Nanobody edits at the interface with a cyanobacterial plasmid stabilization protein

The starting design was a nanobody set against a largely helical surface of a plasmid stabilization system protein from Cyanobacteriota. Every structure and binding effect described here was predicted by computation, and none was measured.

Target sequence: MVLRIFISPKATRDLDNISDYLAQNNPDVALRFFDTTRQTIAKLAQTPYLGSLYFSNNSQLEGLRKWKVKGFDKYLIFYLIENEQLIIIRILHVSRNIRKIFNQEN

Starting nanobody: EVQLVESGGGLVQAGESLRLSCAASGSISSNDLVGWYRQPPGKQREGVAAINYNGRPFYAESVKGRFAISKANAKNTVYLQMNSLRPEDTAVYYCKVMNLVSAYWGQGTQVTVSS

In silico complex, binder last:
């Protein structure tokens, strides 16, 4: 079963910010990060339960899973599986306060 | 699906300029990364220049200050202005449009720089 991929607006913004950061240090790394992130998401669409469950207090994120970007150990893809869709929620560096990001604040 | 067609390649002398164009058959979205890659003779394909989602360009070190990437979203076209060309820039140049779901390559255009 290959799930249909949906990329949230916040995940798109995350990728934008990460690409800008990586390009400042090494433009070739930014290109590889983008390609590898796409390939990792394609693998998750084929095998969606690879990621570990990530528990938060936000009921809208029940069942949230995390999986690292291949080749970029410090970057995690957070996603949901719903109605034969793979929904990419965020792409975050491990140094971020991930629990605060997901546990609600607005 | 998006089809990409490169044009503007050719044979030039060292120090001259070329402008490559990449026409897309479908819309290039703000969520697409667009870029140019090249494959020198006998070598692997390498990234040359790209524009990220916010329109900010980035370049391989070997071409900084000589090449300029741009895009015209209204025309679904990506450009690569190549100045001060060197024999080492000889390669097949490929346009690429990608997002986190899919990636599309053009067929390539040959650039040959003679000394």
């Amino acid at each position: 079963m290959v799930l249909r991929i949906f990329i949230s607006p916040k995940a798109t913004r995350d990728l934008d910010n990460i690409s800008d950061y990586l390009a400042q240090n090494n433009p070739d790394v930014a290109l590889r990060f983008f390609d590898t992130t796409r390939q990792t998401i394609a693998k998750l669409a084929q095998t969606p339960y690879l990621g570990s469950l990530y528990f938060s207090n936000n009921s809208q994120l029940e069942g949230l899973r995390k999986w690292k970007v291949k080749g970029f150990d410090k970057y995690l893809i957070f996603y949901l599986i719903e109605n034969e869709q793979l929904i990419i929620i965020r792409i975050l560096h491990v140094s971020r306060n991930i629990r605060k990001i997901f546990n609600q604040e607005n | 699906e998006v089809q990409l067609v490169e044009s503007g390649g050719g044979l030039v002398q060292a120090g001259e300029s070329l402008r490559l164009s990449c026409a897309a058959s479908g819309s290039i979205s703000s969520n697409d990364l667009v870029g140019w890659y090249r494959q020198p003779p006998g070598k692997q394909r390498e990234g040359v220049a790209a524009i990220n989602y916010n329109g900010r360009p980035f370049y391989a070190e070997s071409v900084k200050g000589r090449f300029a990437i741009s895009k015209a979203n209204a025309k679904n076209t990506v450009y690569l202005q190549m100045n001060s060309l060197r024999p080492e820039d000889t390669a097949v140049y490929y346009c690429k449009v990608m997002n986190l779901v899919s990636a599309y390559w053009g067929q390539g255009t040959q650039v040959t720089v003679s000394s």

Residues are numbered sequentially along each chain. In CDR2, the binder's N52, Y53 and N54 hydrogen-bonded to target D16 and D20, while F58 lay against target A23, P27, A30 and L31. In CDR3, L100 sat among target I7, L15, F34, T37, R38 and I41, V101 met target I5, and K96 formed a salt bridge with target D35. All edits were made to the binder, each on the best design so far, called the reference.

1. S102->Y was predicted to improve binding and was carried forward. Serine and tyrosine alike only grazed target R38 from this CDR3 position, so the contacts did not explain the gain.

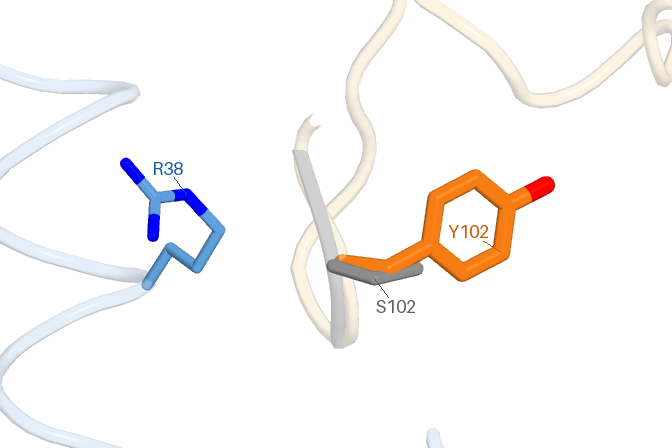
S102->Y beside target R38, with the old side chain gray, the new one orange and target residues blue. Throughout, dashed lines are the polar contacts of just the one model drawn; the text goes by what most predictions agree on, which may be fewer bonds.

2. K96->N + V101->W was computed to be strongly unfavorable, and no reliable complex emerged. Asparagine could not keep the lysine's salt bridge to target D35, and tryptophan may have crowded target I5 and I7. Either edit could have been responsible.

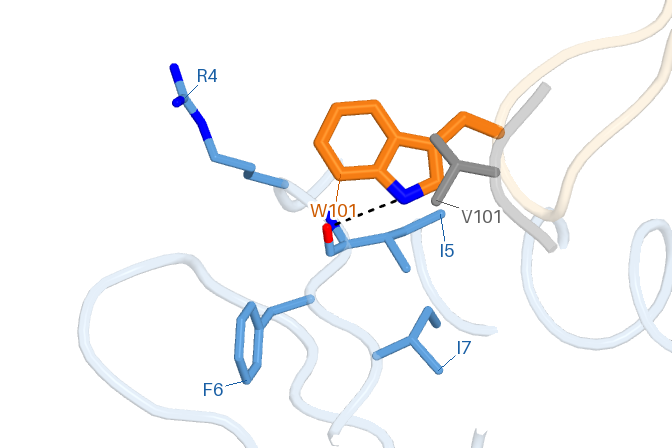
V101->W with target R4, I5, F6 and I7.

3. With L100->I, predicted affinity was far lower and the binder's placement uncertain. Leucine had nestled among target I7, L15, T37, R38 and I41. Isoleucine is similarly hydrophobic but branches nearer the backbone, which may have suited the loop poorly in this reference.

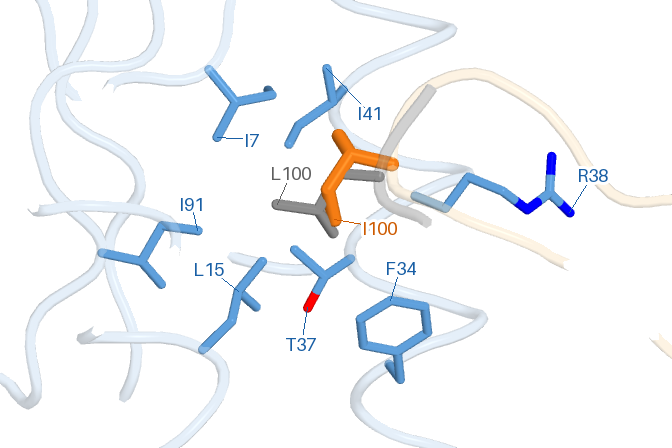
L100->I among target I7, L15, F34, T37, R38 and I41.

4. L100->P + Y102->L gave a much poorer predicted binder, with no dependable binding mode. Proline probably shortened the reach toward target I7, L15 and I41 and constrained CDR3, although the simultaneous loss of tyrosine may have contributed.

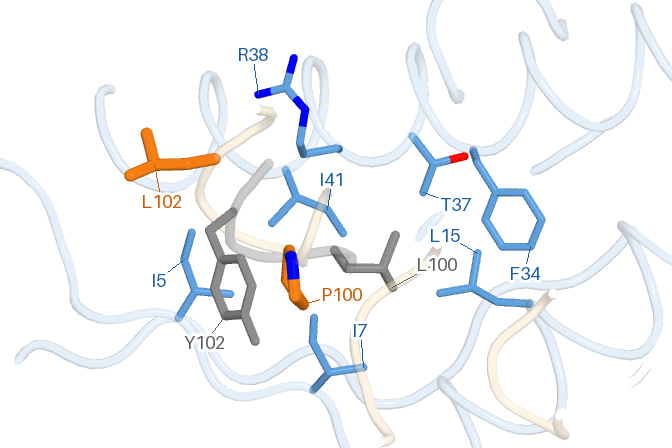
L100->P + Y102->L near target I7, L15, R38 and I41.

5. L100->I + V101->L was predicted to impair binding severely, again leaving the pose unresolved. A longer side chain at 101, where valine had touched target I5 and I7, did not rescue isoleucine at 100 in this background.

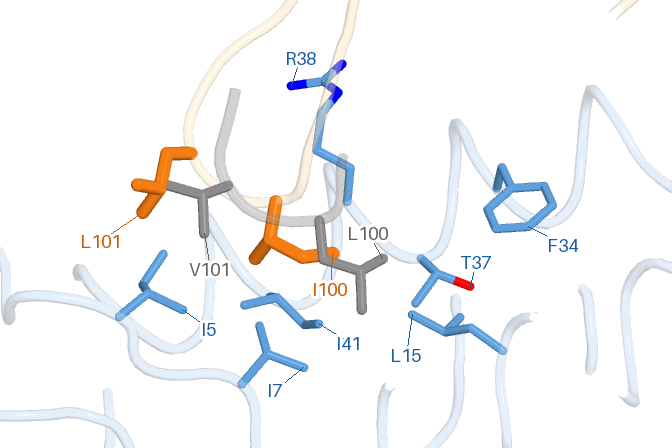
L100->I + V101->L near target I5, I7, L15 and I41.

6. A50->D + Y53->V + N54->Q + Y102->R was predicted to be highly deleterious, and the complex could not be modelled reliably. The edits removed a ring from target T12 and D16, and put an acid near hydrophobic target L31 and a positive charge near target R38. Their effects could not be separated.

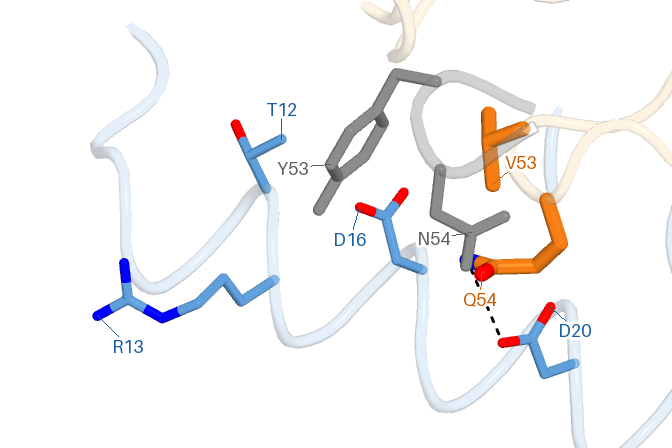
Y53->V + N54->Q with target T12, R13, D16 and D20.

7. N54->R + F58->W raised predicted affinity and gave the new reference. Where N54 had only brushed target D16 and D20, arginine formed salt bridges with both, complementing this acidic stretch of helix. F58 had rested on target A23 and P27, whereas tryptophan covered S19, A23, A30 and L31 and hydrogen-bonded to D20. Both CDR2 edits plausibly helped.

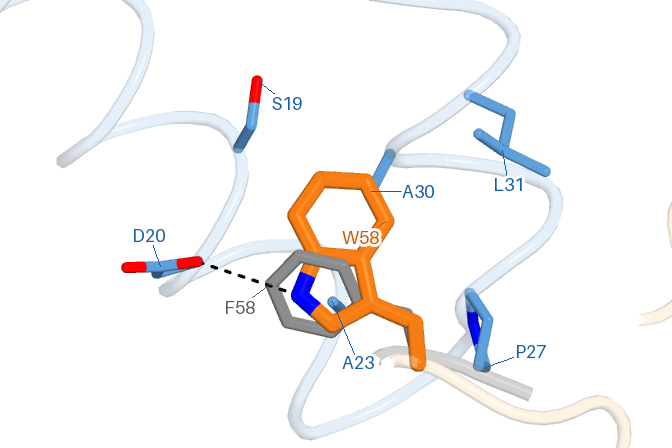
F58->W with target S19, D20, A23, P27, A30 and L31.

8. L100->I + Y102->I was computed to be unfavorable. This time a pose was retained, with I100 keeping the leucine's partners and position 102 still skimming target R38. The binder's V101 lost its contact with target I7, perhaps through a small shift of CDR3.

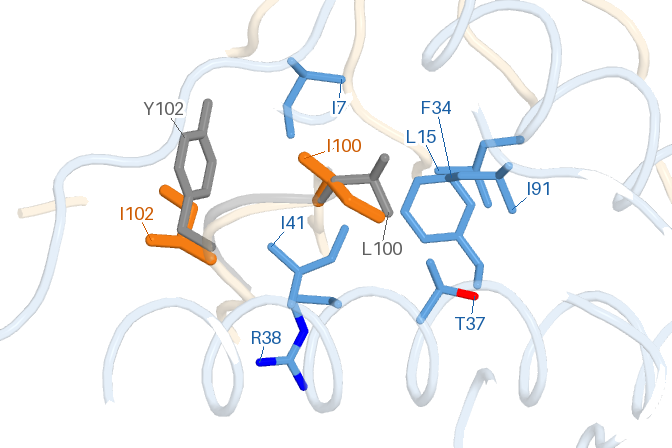
L100->I + Y102->I near target I7, L15, T37, R38 and I41.

9. For L100->S + Y102->N, predicted affinity was much lower, and no trustworthy pose was found. Small, polar serine would be expected to leave the hydrophobic hollow around target I7, L15 and I41 unfilled, though its effect was not isolated.

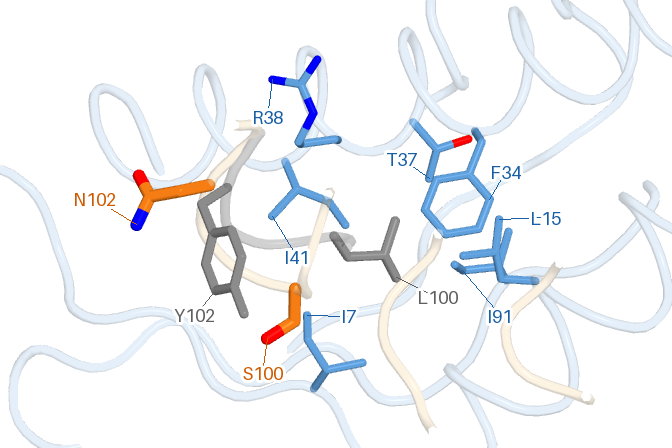
L100->S + Y102->N laid onto the earlier design's pose, near target I7, L15, R38 and I41.

10. N31->T + Y53->N was predicted to be beneficial and was adopted. Position 31, in CDR1, gave up a faint contact with target T12, and position 53 went from resting on target D16 to merely grazing it. The contacts offered no reason for the gain, but the ring at 53 was evidently dispensable here.

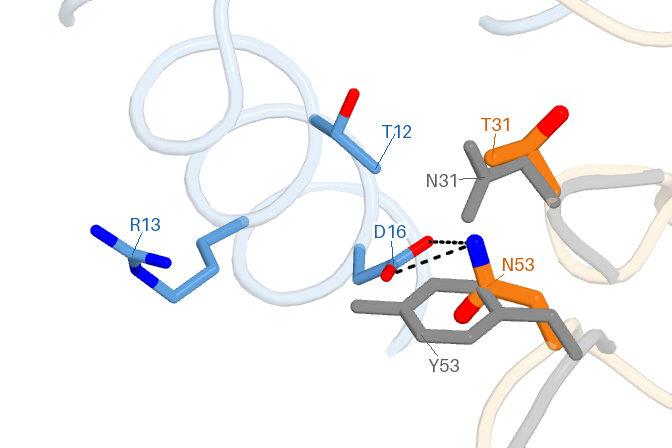
N31->T + Y53->N with target T12, R13 and D16.

11. Y102->V made a poorer predicted binder. Valine, like tyrosine, had only marginal contact with target R38, and the binder's D32 and V101 even gained contacts with target F34 and I5, respectively. The preference for tyrosine remained unexplained.

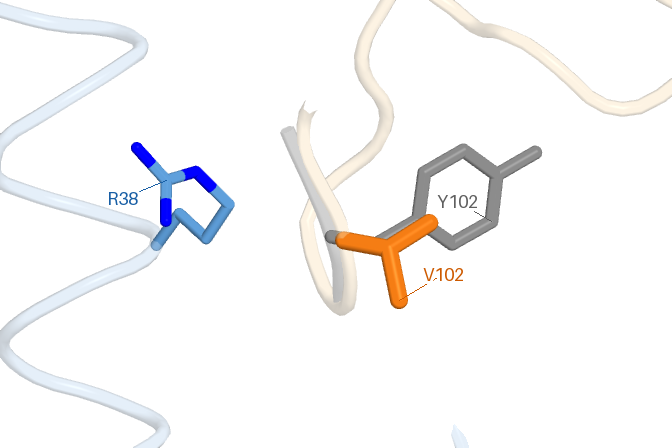
Y102->V beside target R38.

12. D32->Q + W58->F + L100->I + V101->L was computed to be favorable and became the reference. D32 had lacked a stable partner, whereas glutamine hydrogen-bonded to target D16 and lay against F34, perhaps also relieving repulsion between acids. The restored F58 covered less than tryptophan, meeting target D20, A23 and Q24. I100 kept the leucine's contacts, and L101 settled against target I5, which valine had only skimmed. The binder's L33 and A50 also gained contact with target L31, and A60 with target P27. No edit could be credited alone, but the CDR3 pair from trial 5 was accommodated in this new setting.

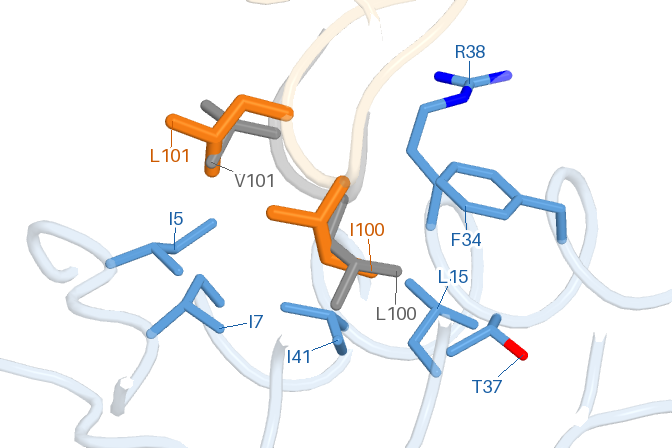
L100->I + V101->L with target I5, I7, L15, T37 and I41.

13. L33->F was predicted to be neutral and was not retained. The larger CDR1 side chain preserved contact with target L31 and F34 and reached S19 and A30, suggesting there was room for a ring but little to gain from one.

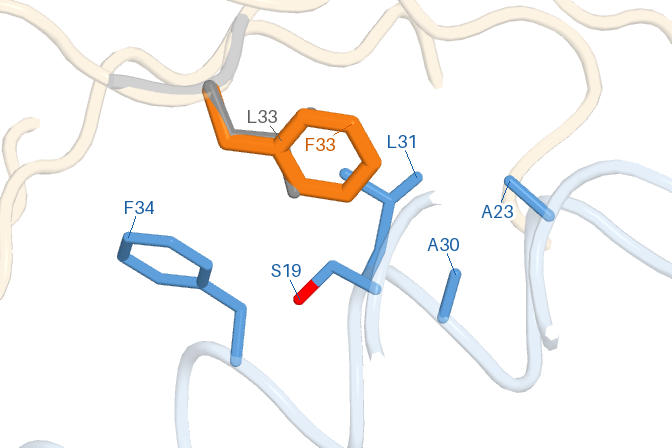
L33->F with target S19, A23, A30, L31 and F34.

14. F58->L lowered predicted affinity sharply. Leucine kept target A23 and reached P27 but left D20 and Q24. The binder's R54 also lost its salt bridge to target D16, and M98 its contact with target D35. An aromatic ring at 58 may therefore have helped seat the wider interface.

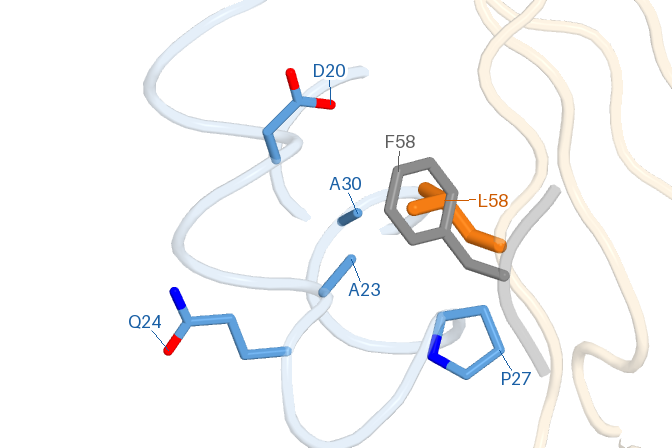
F58->L with target D20, A23, Q24, P27 and A30.

15. G35->K + I100->Y was predicted to impair binding greatly. Glycine had lain just within reach of target L31, while lysine found no lasting partner. Tyrosine met target L15, F34 and T37 but lost I7 and I41. The binder's N53 and R54 gained hydrogen bonds to target D16 and N17, respectively, yet its Y37 and A50 left target L31, and G47 lost a backbone hydrogen bond to target D28. The added bulk may have displaced the nanobody.

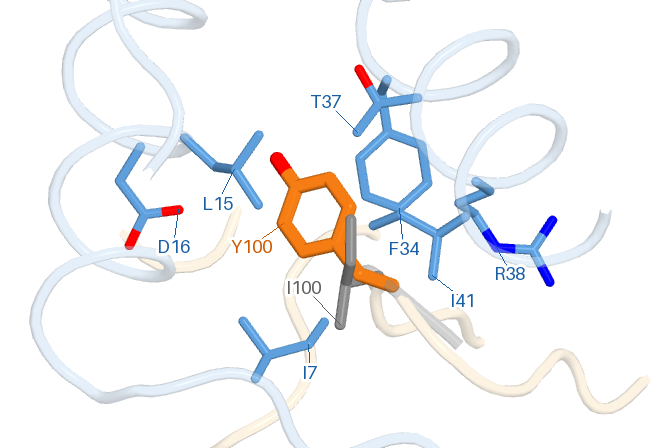
I100->Y with target I7, L15, F34, T37 and I41.

16. G35->F produced a far poorer predicted binder. The ring reached target A30 and L31, but the binder's L33 and A50 lost target L31, and A60 lost target P27. Together with trial 15, this suggested that glycine left the space needed for a close approach.

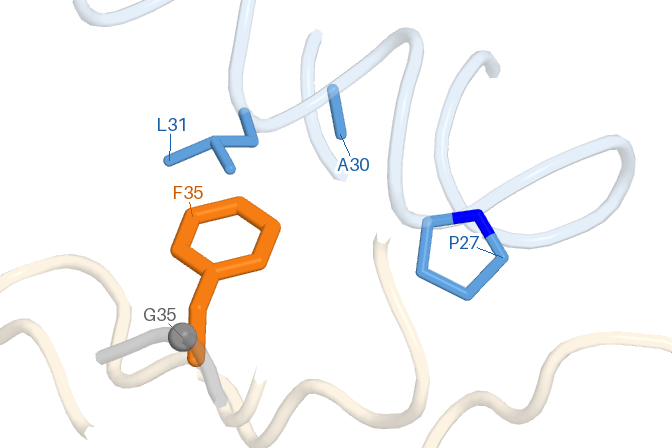
G35->F with target P27, A30 and L31.

17. R56->Y left predicted affinity about the same, and the reference stood. Arginine had only brushed target Q24 and tyrosine made no persistent contact, consistent with a peripheral CDR2 position.

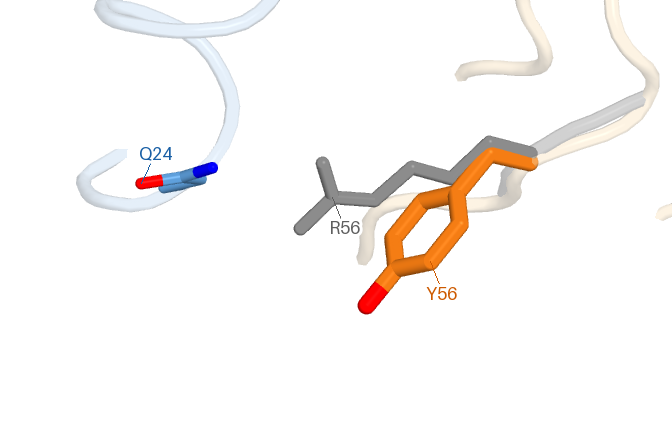
R56->Y near target Q24.

18. L33->D + N53->V + R56->T + F58->L was predicted to be strongly deleterious, with no credible pose. It repeated the leucine of trial 14 and put a charge where L33 had met hydrophobic target L31 and F34. Those edits were likelier causes than the ones at the lightly engaged positions 53 and 56.

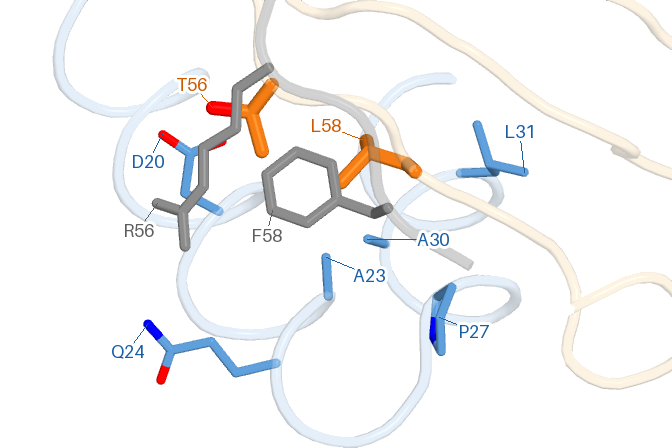
R56->T + F58->L near target D20, A23, Q24, P27, A30 and L31.

The best design was that of trial 12, a far better predicted binder than the start, with a confidently modelled interface. It carried N31->T + D32->Q + Y53->N + N54->R + L100->I + V101->L + S102->Y, with position 58 returned to phenylalanine.

Final nanobody: EVQLVESGGGLVQAGESLRLSCAASGSISSTQLVGWYRQPPGKQREGVAAINNRGRPFYAESVKGRFAISKANAKNTVYLQMNSLRPEDTAVYYCKVMNILYAYWGQGTQVTVSS

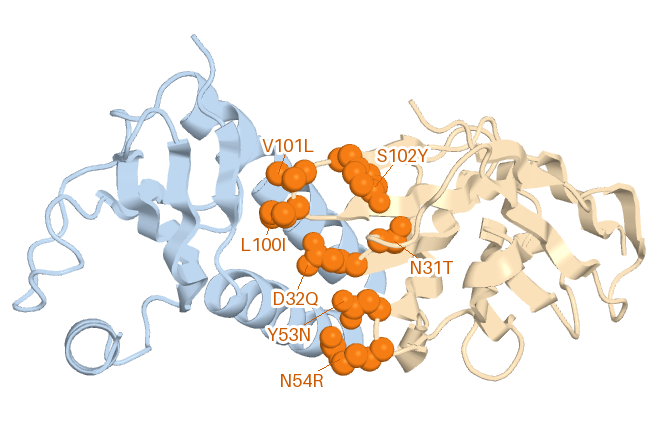
The final complex, with the target pale blue, the binder pale orange and side chains that differ from the start as orange spheres.

Overall, the predictions favored a binder that paired hydrophobic coverage with charge complementarity. The hollow formed by target I7, L15, T37 and I41 took a branched aliphatic residue at 100, with isoleucine tolerated only in some backgrounds, and L101 covered target I5. Target L31 and F34 were met by hydrophobic side chains at 33 and 98. Target D16 and D20 suited the positive R54 and the hydrogen-bond donors Q32 and N52, while K96 paired with target D35. The predictions also favored an aromatic ring at 58, glycine at 35 and, for reasons the contacts did not reveal, tyrosine at 102. They argued against bulk at 35 and leucine at 58 and, less certainly because the edits came in combination, against proline, serine or tyrosine at 100, loss of K96, and acids facing target L31.